Designing a minibinder against a frog phospholipase A2

The binder covers a long stretch of phospholipase A2 from Engystomops pustulosus, a surface that includes phenylalanine-rich loops, several charged side chains, parts of helices and the edge of a β-strand.

Target sequence: MVLEVLNRRVSDFNFYGCQCGFGFGRQIVDGIDRCCYELRCCMTPFRTDKCRPQEVSFYYTYRNGTITCDDEDKSGCARKSCECAREAVLCFMGQNFSNLNAKYFFLALCDRGRLPC

Starting binder, 89 residues: GIYVLDIYVEDGVLIVDVRDEDGNRFRQRFPTSDVMNLSIRGFARRLRAAVEEARSKGEYDDEPLGEDPVEVDIEEFDALDVLASAKVR

This is the structural model for those sequences.
Amino acid sequence: MVLEVLNRRVSDFNFYGCQCGFGFGRQIVDGIDRCCYELRCCMTPFRTDKCRPQEVSFYYTYRNGTITCDDEDKSGCARKSCECAREAVLCFMGQNFSNLNAKYFFLALCDRGRLPC
Amino acid sequence: GIYVLDIYVEDGVLIVDVRDEDGNRFRQRFPTSDVMNLSIRGFARRLRAAVEEARSKGEYDDEPLGEDPVEVDIEEFDALDVLASAKVR
Repeated sequence: MVLEVLNRRVSDFNFYGCQCGFGFGRQIVDGIDRCCYELRCCMTPFRTDKCRPQEVSFYYTYRNGTITCDDEDKSGCARKSCECAREAVLCFMGQNFSNLNAKYFFLALCDRGRLPC
Repeated sequence: GIYVLDIYVEDGVLIVDVRDEDGNRFRQRFPTSDVMNLSIRGFARRLRAAVEEARSKGEYDDEPLGEDPVEVDIEEFDALDVLASAKVR
């Protein structure tokens, strides 16, 4: 999804800002970082021992700039995980990626703790 | 399992406060140079190994918890991993 839509690797976002790494930090430094916060908060309400969004396989179609989640059960783990991933990728599309905020977490500028959802 | 209570950078060192399922506390330190080029999963494996070693040696931490402690399962550490689970139909 990320490579096809954004022409970027998921690893390009590792430790970006405060929210795109460990999810620890009480700041949002830019639009990309806000997208990472929103992704975590999208998954939090439905994440359980039986639904792990990072481990579930889900299906999507990307055509003419449109991302469609293809899992039929709208209340299922796969569908909800796809919808969160779709929202995150659409959020990233609307933002500028700043090389200054790549690996930002290691600058020790993130306040301790986590932003609540 | 292992639960991360806090993680932050101070003076070029990544500091990680964790607990195990039995409530044992551990504080692990990593030079940021050793971590910044790892994947988040790669770091989680290294952290688990360090905690297991400290547990085997009885090297526990007794520092008080912060005001609003969080508990993040190390298996849920990387929110971006959901983006890797996507499959094209």

All structures and binding outcomes here are a model's predictions rather than experimental observations. Each design is made from the current lead, initially the starting binder, and compared with it. Changes are always to binder residues.

1. What does Met36→Leu/Lys87→Glu do? Met36 touches target Phe106 and hydrogen-bonds through backbone to Lys103, while Lys87 lies against target Ser57 and Tyr59 and pairs its backbone with Phe58 and Tyr60. The calculation has no clear preference, so the lead stays. Leu36 keeps the old contacts, and Glu87 gives up only Ser57. Backbone pairing needs no particular side chain, which may explain why reversing the charge is tolerated.

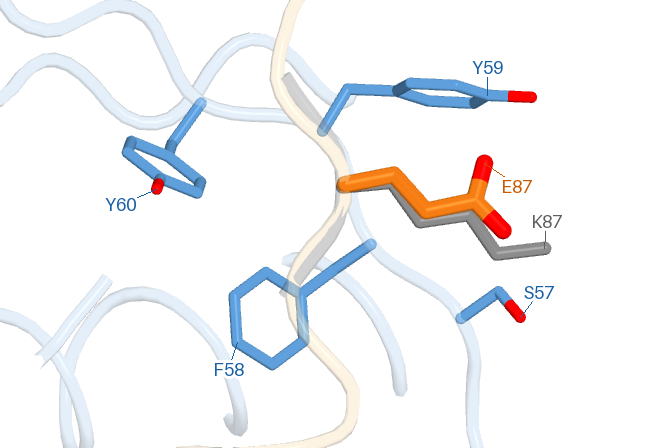
Lys87→Glu beside target Ser57 to Tyr60, with the old side chain gray, the new one orange and target residues blue. Throughout, dashed lines are the polar contacts of just the one model drawn; the discussion ignores those that don't recur across predictions.

2. How does Glu71→Gly/Val88→Lys fare? Glu71 has no steady target contact, and Val88 rests on target Tyr60. By the model, binding is about as likely as before. Lys88 keeps Tyr60 and adds a salt bridge to target Glu4, perhaps worth little because water competes for such charges.

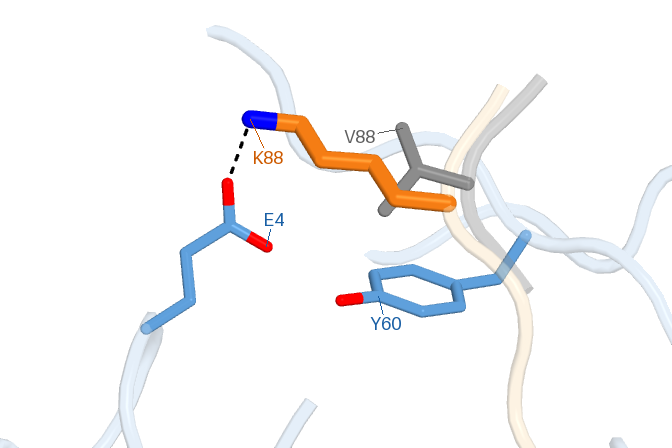
Val88→Lys with target Glu4 and Tyr60.

3. Does Asp17→Glu/Ala86→Leu matter? Asp17 grazes target Arg112, and Ala86 sits among target Met1, Phe58 and Tyr60. The calculation rates it level with the lead. The longer Glu17 reaches Arg112 for a salt bridge, while Leu86 loses Phe58, so a gain and a loss may cancel.

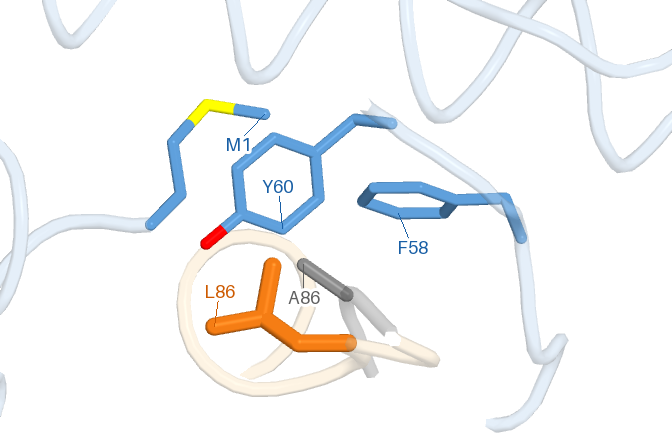
Ala86→Leu with target Met1, Phe58 and Tyr60.

4. What follows from Val72→Tyr/Lys87→Gln? Val72, in a loop, touches target Phe24 and Arg114, and Lys87 runs along the target strand. This design is disfavored by the calculation. Tyr72 keeps both partners, but binder Val70 loses target Phe24. Gln87 makes the same contacts as the tolerated Glu87, so the bulky tyrosine is the likelier cause, though it is not tested alone.

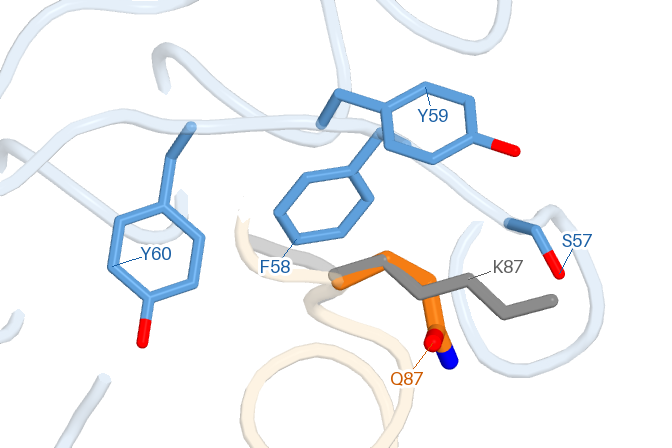
Lys87→Gln with target Ser57, Phe58, Tyr59 and Tyr60.

5. What about Leu14→Arg/Phe43→Tyr? Both old residues touch target Phe22, and Leu14 also meets Phe105. The result is far less likely to bind, by the model. Arg14 hydrogen-bonds to the backbone of target Phe105 but leaves Phe22, and Tyr43 adds Phe15 and Phe106. Binder Val9 meanwhile loses target Phe105 and Phe106. Putting a charge and a hydroxyl into this oily cluster probably disrupts it.

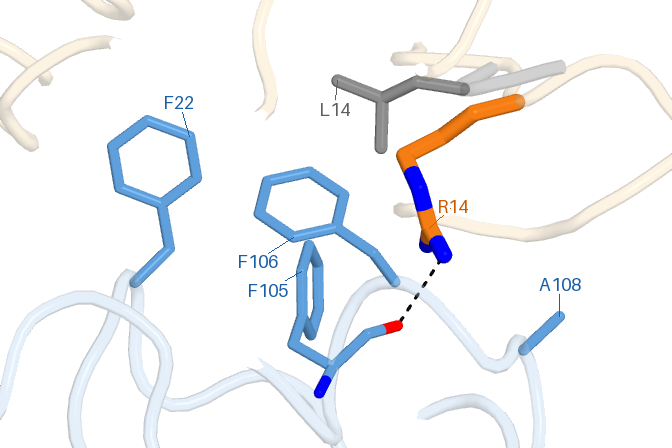
Leu14→Arg among target Phe22, Phe105, Phe106 and Ala108.

6. Where does Tyr8→Asp/Val35→Ser leave the binder? Tyr8 lies against target Arg112, and Val35 against target Phe106. The calculation disfavors the pair. Asp8 makes no steady contact, despite a charge that could suit arginine. Ser35 still reaches Phe106 but offers its ring less nonpolar surface. Either loss could be responsible.

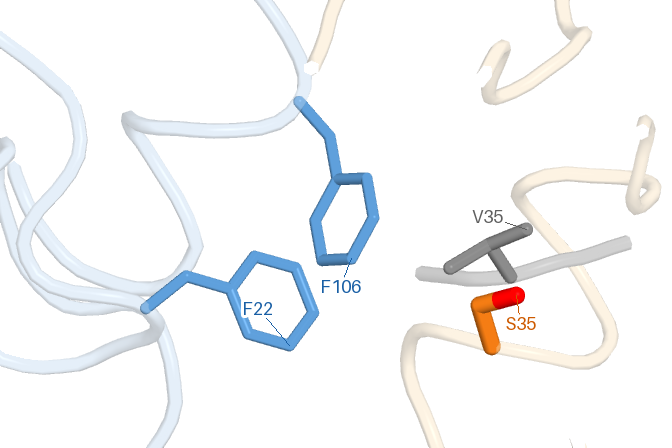
Val35→Ser with target Phe22 and Phe106.

7. Does Glu75→Ile/Val88→Asn shift the prediction? Glu75 has a backbone hydrogen bond with target Gln54 and sits near the like-charged Glu55, while Val88 touches target Tyr60. The prediction hardly moves. Ile75 sheds both the repulsion and the bond, and meets target Arg52. Asn88 keeps Tyr60 and hydrogen-bonds to target Glu4, again a polar link with no evident reward.

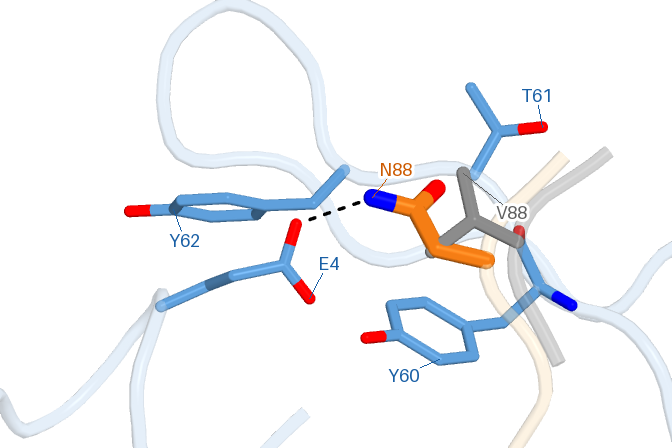
Val88→Asn with target Glu4, Tyr60, Thr61 and Tyr62.

8. How does the model judge Glu75→Tyr/Leu80→Val? Glu75 lies by target Gln54 and Glu55, and Leu80 touches target Phe13. The design is neither favored nor disfavored. Tyr75 keeps the Gln54 bond and leans on target Arg52, while Val80 touches target Phe13 and Cys20. Removing the negative charge at position 75 again seems to offer little.

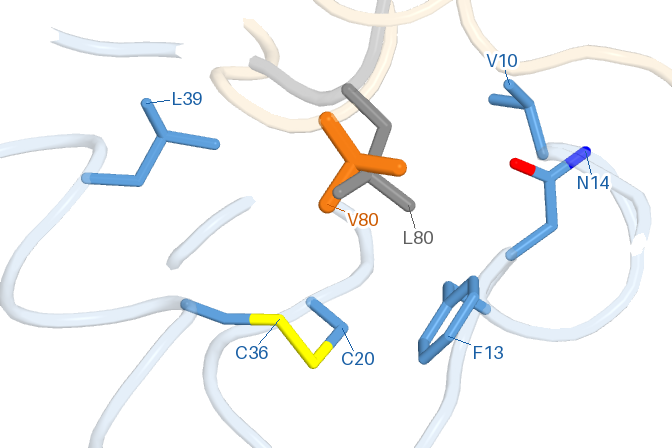
Leu80→Val near target Phe13, Cys20 and Leu39.

9. What comes of Arg41→Glu/Leu83→Ile? Arg41 only brushes target Gln54, while Leu83 nestles among target Val2, Leu39 and Ala85. By the model, the chance of binding is much the same. Glu41 has no steady contact. Ile83 trades target Leu39 for Val10 and Val89 and bonds backbone to backbone with Met1 and Val2. A similar aliphatic side chain apparently suits this pocket equally well.

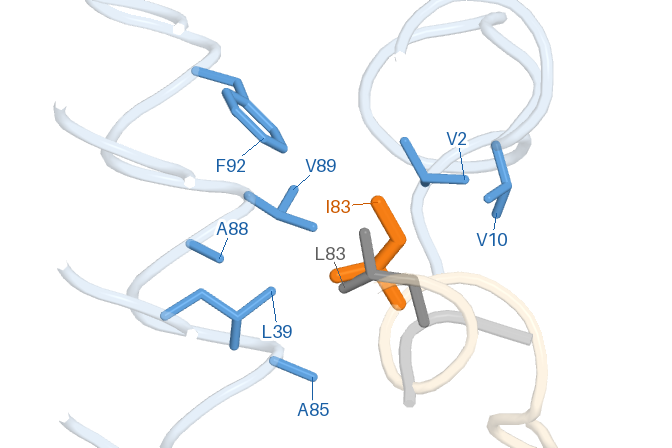
Leu83→Ile among target Val2, Val10, Leu39, Ala85 and Val89.

10. Does Val4→Ile/Asp68→Glu make a difference? Val4 touches target Phe24, and Asp68 has no steady partner. The calculation sees no real difference. Ile4 keeps Phe24 and Glu68 merely skims target Arg26, so these conservative changes leave the chemistry nearly intact.

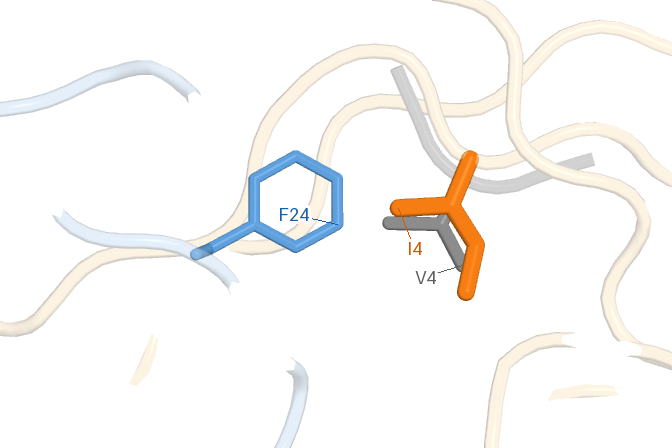
Val4→Ile against target Phe24.

11. What happens with Glu67→Ile/Val70→Ala? Both lie in a loop, where Glu67 has no steady contact and Val70 touches target Phe24. The design is favored by the calculation and becomes the current lead. Ile67 lies against target Arg112, binder Leu65 gains a backbone hydrogen bond with that arginine, and Ala70 keeps Phe24. The loop may sit more closely on the target, though neither change can be credited alone.

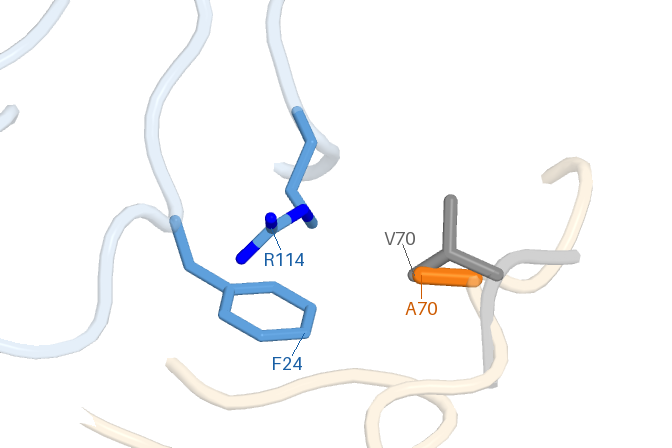
Val70→Ala with target Phe24 and Arg114.

12. What is the effect of Glu76→Asp/Ala79→Trp? In the binder's third helix, Glu76 touches target Arg47, with a backbone hydrogen bond, and Ala79 meets target Leu39 and Arg40. By the model, this design is more likely to bind, and it takes over as the current lead. Asp76 forms salt bridges with target Arg47 and Arg52 and a hydrogen bond with Gln54. Trp79 extends to target Cys36 and Met43 and hydrogen-bonds to the backbone of Gly21. The indole plausibly fills space that alanine leaves empty, while the acid complements the arginines.

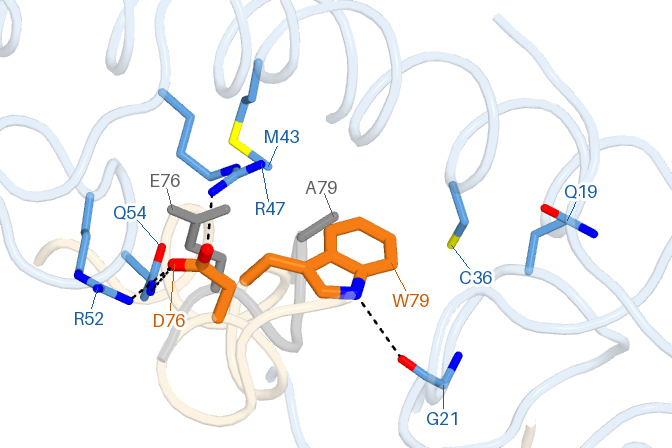
Ala79→Trp/Glu76→Asp with target Gly21, Cys36, Met43, Arg47, Arg52 and Gln54.

13. Does Leu5→Gln/Ala84→Gly alter the outlook? Leu5 grazes target Phe24, and Ala84 grazes target Met1 and Val10. The calculation puts it on a par with the lead. The new residues are just as marginal to the interface, which probably explains the indifference.

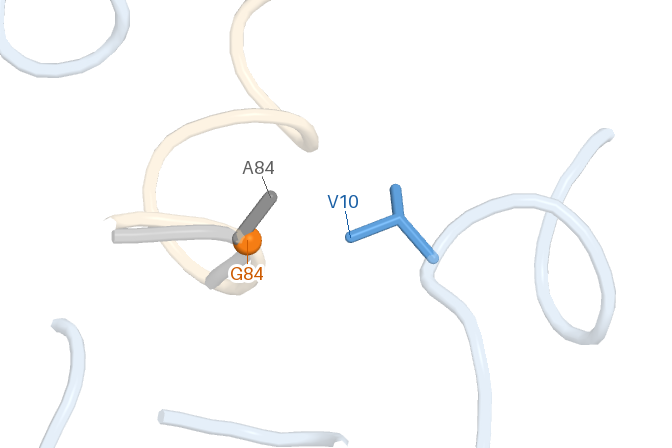
Ala84→Gly near target Val10.

14. How does Leu38→Gln/Ile67→Pro compare? Leu38 skims target Phe15, and Ile67 rests on target Arg112. Binding is about equally likely, by the model. Gln38 remains peripheral, while Pro67 loses Arg112, as does the backbone of binder Leu65. Those contacts therefore look dispensable, which casts doubt on them as the source of the gain in design 11.

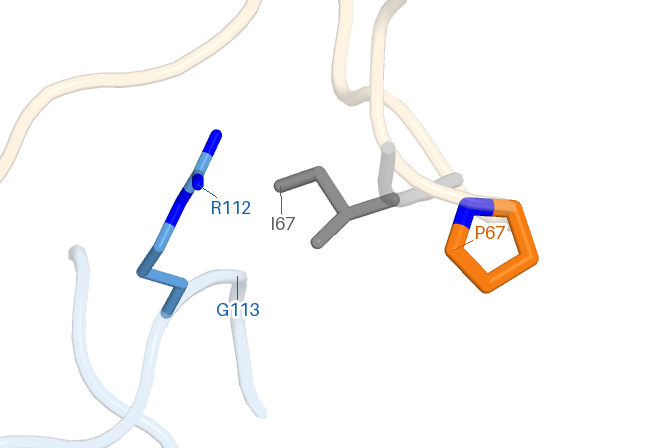
Ile67→Pro near target Arg112 and Gly113.

15. What does Phe77→Leu/Ser85→Lys bring? Phe77 touches target Phe22, and Ser85, at the end of the third helix, touches target Phe58. The calculation favors this design, making it the current lead. Leu77 keeps Phe22, and binder Trp79 gains a hydrogen bond to that residue's backbone. Lys85 stretches along target Gln54 to Phe58 and pairs with the Phe58 backbone. Broader coverage or a better-seated helix could explain the gain.

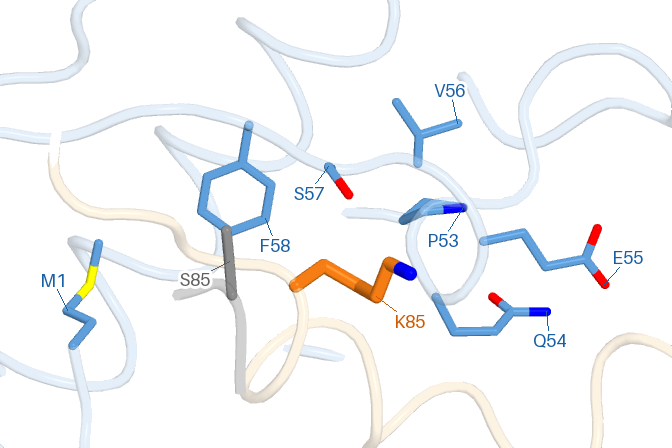
Ser85→Lys alongside target Gln54, Glu55, Val56, Ser57 and Phe58.

16. How is Leu77→Met/Leu83→Asp received? Leu77 touches target Phe22, and Leu83 is now surrounded by target Val2, Val10, Leu39, Ala85 and Phe92. It is strongly disfavored by the calculation. Met77 keeps Phe22. Asp83 hydrogen-bonds to the backbone of target Met1 and Val2 but loses Leu39, Ala85 and Phe92. A charge in this nonpolar pocket is the likely cost.

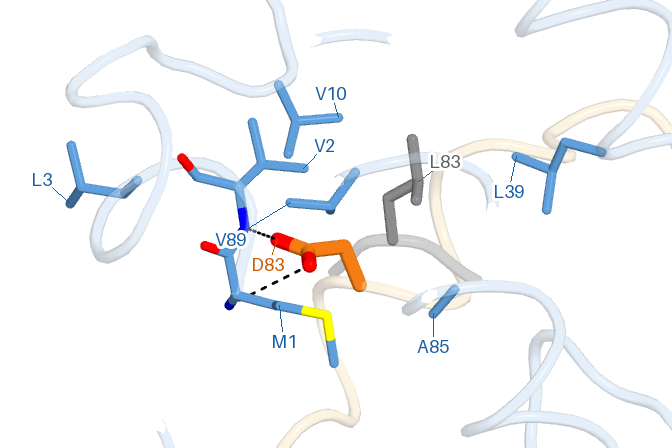
Leu83→Asp with target Met1, Val2, Val10, Leu39 and Ala85.

17. What results from Arg41→Leu/Arg89→Gln? Arg41 now hydrogen-bonds to the backbone of target Gln54, while Arg89 touches target Asp70 and pairs with the Tyr60 backbone. The model finds binding no more or less likely. Leu41 loses its contact and Gln89 keeps both of its own, so neither positive charge appears essential.

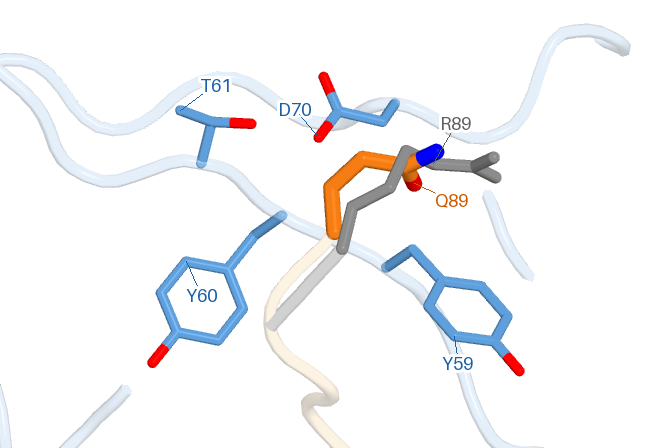
Arg89→Gln with target Tyr59, Tyr60, Thr61 and Asp70.

18. Where does Asp76→Glu/Leu83→Tyr land? Asp76 engages target Arg47, Arg52 and Gln54, and Leu83 occupies the pocket by target Val2 and Leu39. This design is less likely to bind, by the model. Glu76 keeps the salt bridges but loses Gln54. Tyr83 hydrogen-bonds to the backbone of target Ala85 and Val89 but loses Leu39 and Phe92. Its ring may fit the pocket poorly, though the longer acid could share the blame.

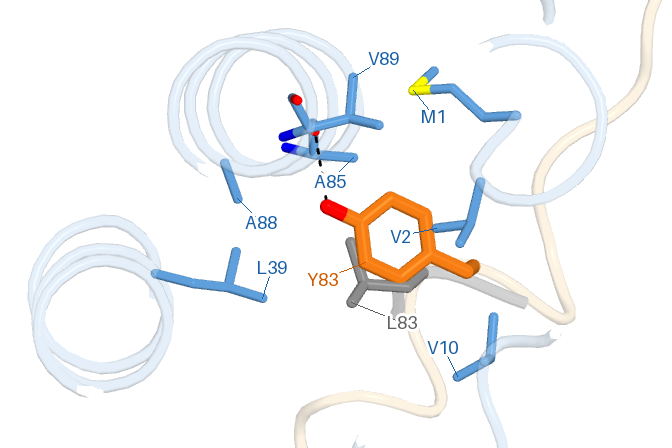
Leu83→Tyr with target Val2, Val10, Leu39, Ala85 and Val89.

19. What does Met36→Glu/Lys85→Arg yield? Met36 contacts target Lys103 and Phe106, and Lys85 lies along target Gln54 to Phe58. The calculation scarcely distinguishes it from the lead. Glu36 preserves the old contacts, and Arg85 follows the same stretch, hydrogen-bonding to target Ser57. Either long, basic side chain seems to serve there.

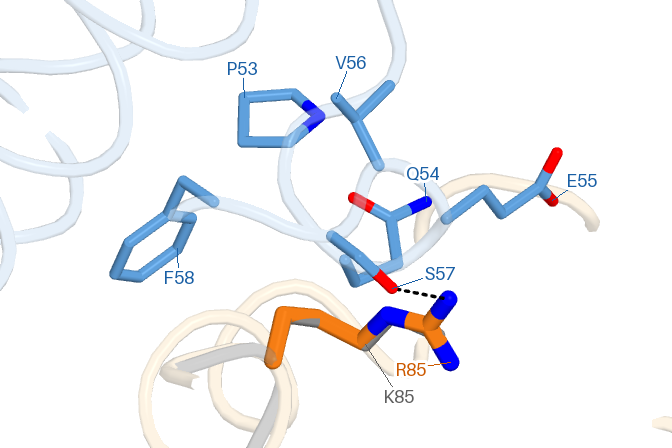
Lys85→Arg alongside target Gln54 to Phe58.

The best design overall is design 15, which carries Glu67→Ile/Val70→Ala/Glu76→Asp/Phe77→Leu/Ala79→Trp/Ser85→Lys. By the model, it is far more likely to bind than the starting binder, and its interface is predicted with confidence.

Final sequence: GIYVLDIYVEDGVLIVDVRDEDGNRFRQRFPTSDVMNLSIRGFARRLRAAVEEARSKGEYDDEPLGIDPAEVDIEDLDWLDVLAKAKVR

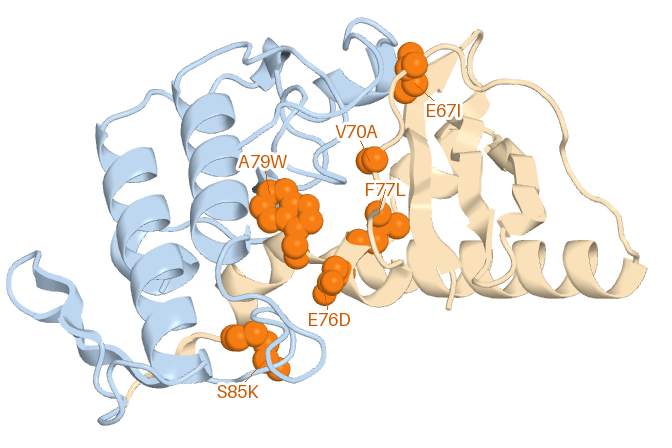
The final complex, with the target pale blue, the binder pale orange and side chains that differ from the start as orange spheres.

What does this target want from a binder? Since the changes come in pairs, preferences at single positions are inferences. The predictions favor nonpolar cover for target Phe22, Phe24, Phe105 and Phe106, supplied by binder residues such as Ile7, Val9, Leu14, Val35, Ile40, Phe43 and Leu77, with small side chains at loop positions 70 and 72.

Along the binder's third helix, they favor a short acid at 76 facing target Arg47 and Arg52, tryptophan at 79 beside target Leu39 and Met43, leucine or isoleucine in the pocket at 83, and lysine or arginine at 85. The binder's last strand pairs with the target through its backbone and accepts varied side chains at 87 to 89.

The predictions argue against charged or polar residues in the phenylalanine cluster, giving up Tyr8 and Val35 together, tyrosine at 72, and aspartate or tyrosine at 83. Extra polar links at the rim, such as those to target Glu4, bring no clear predicted gain, and new hydrogen bonds do not appear to make up for lost hydrophobic fit.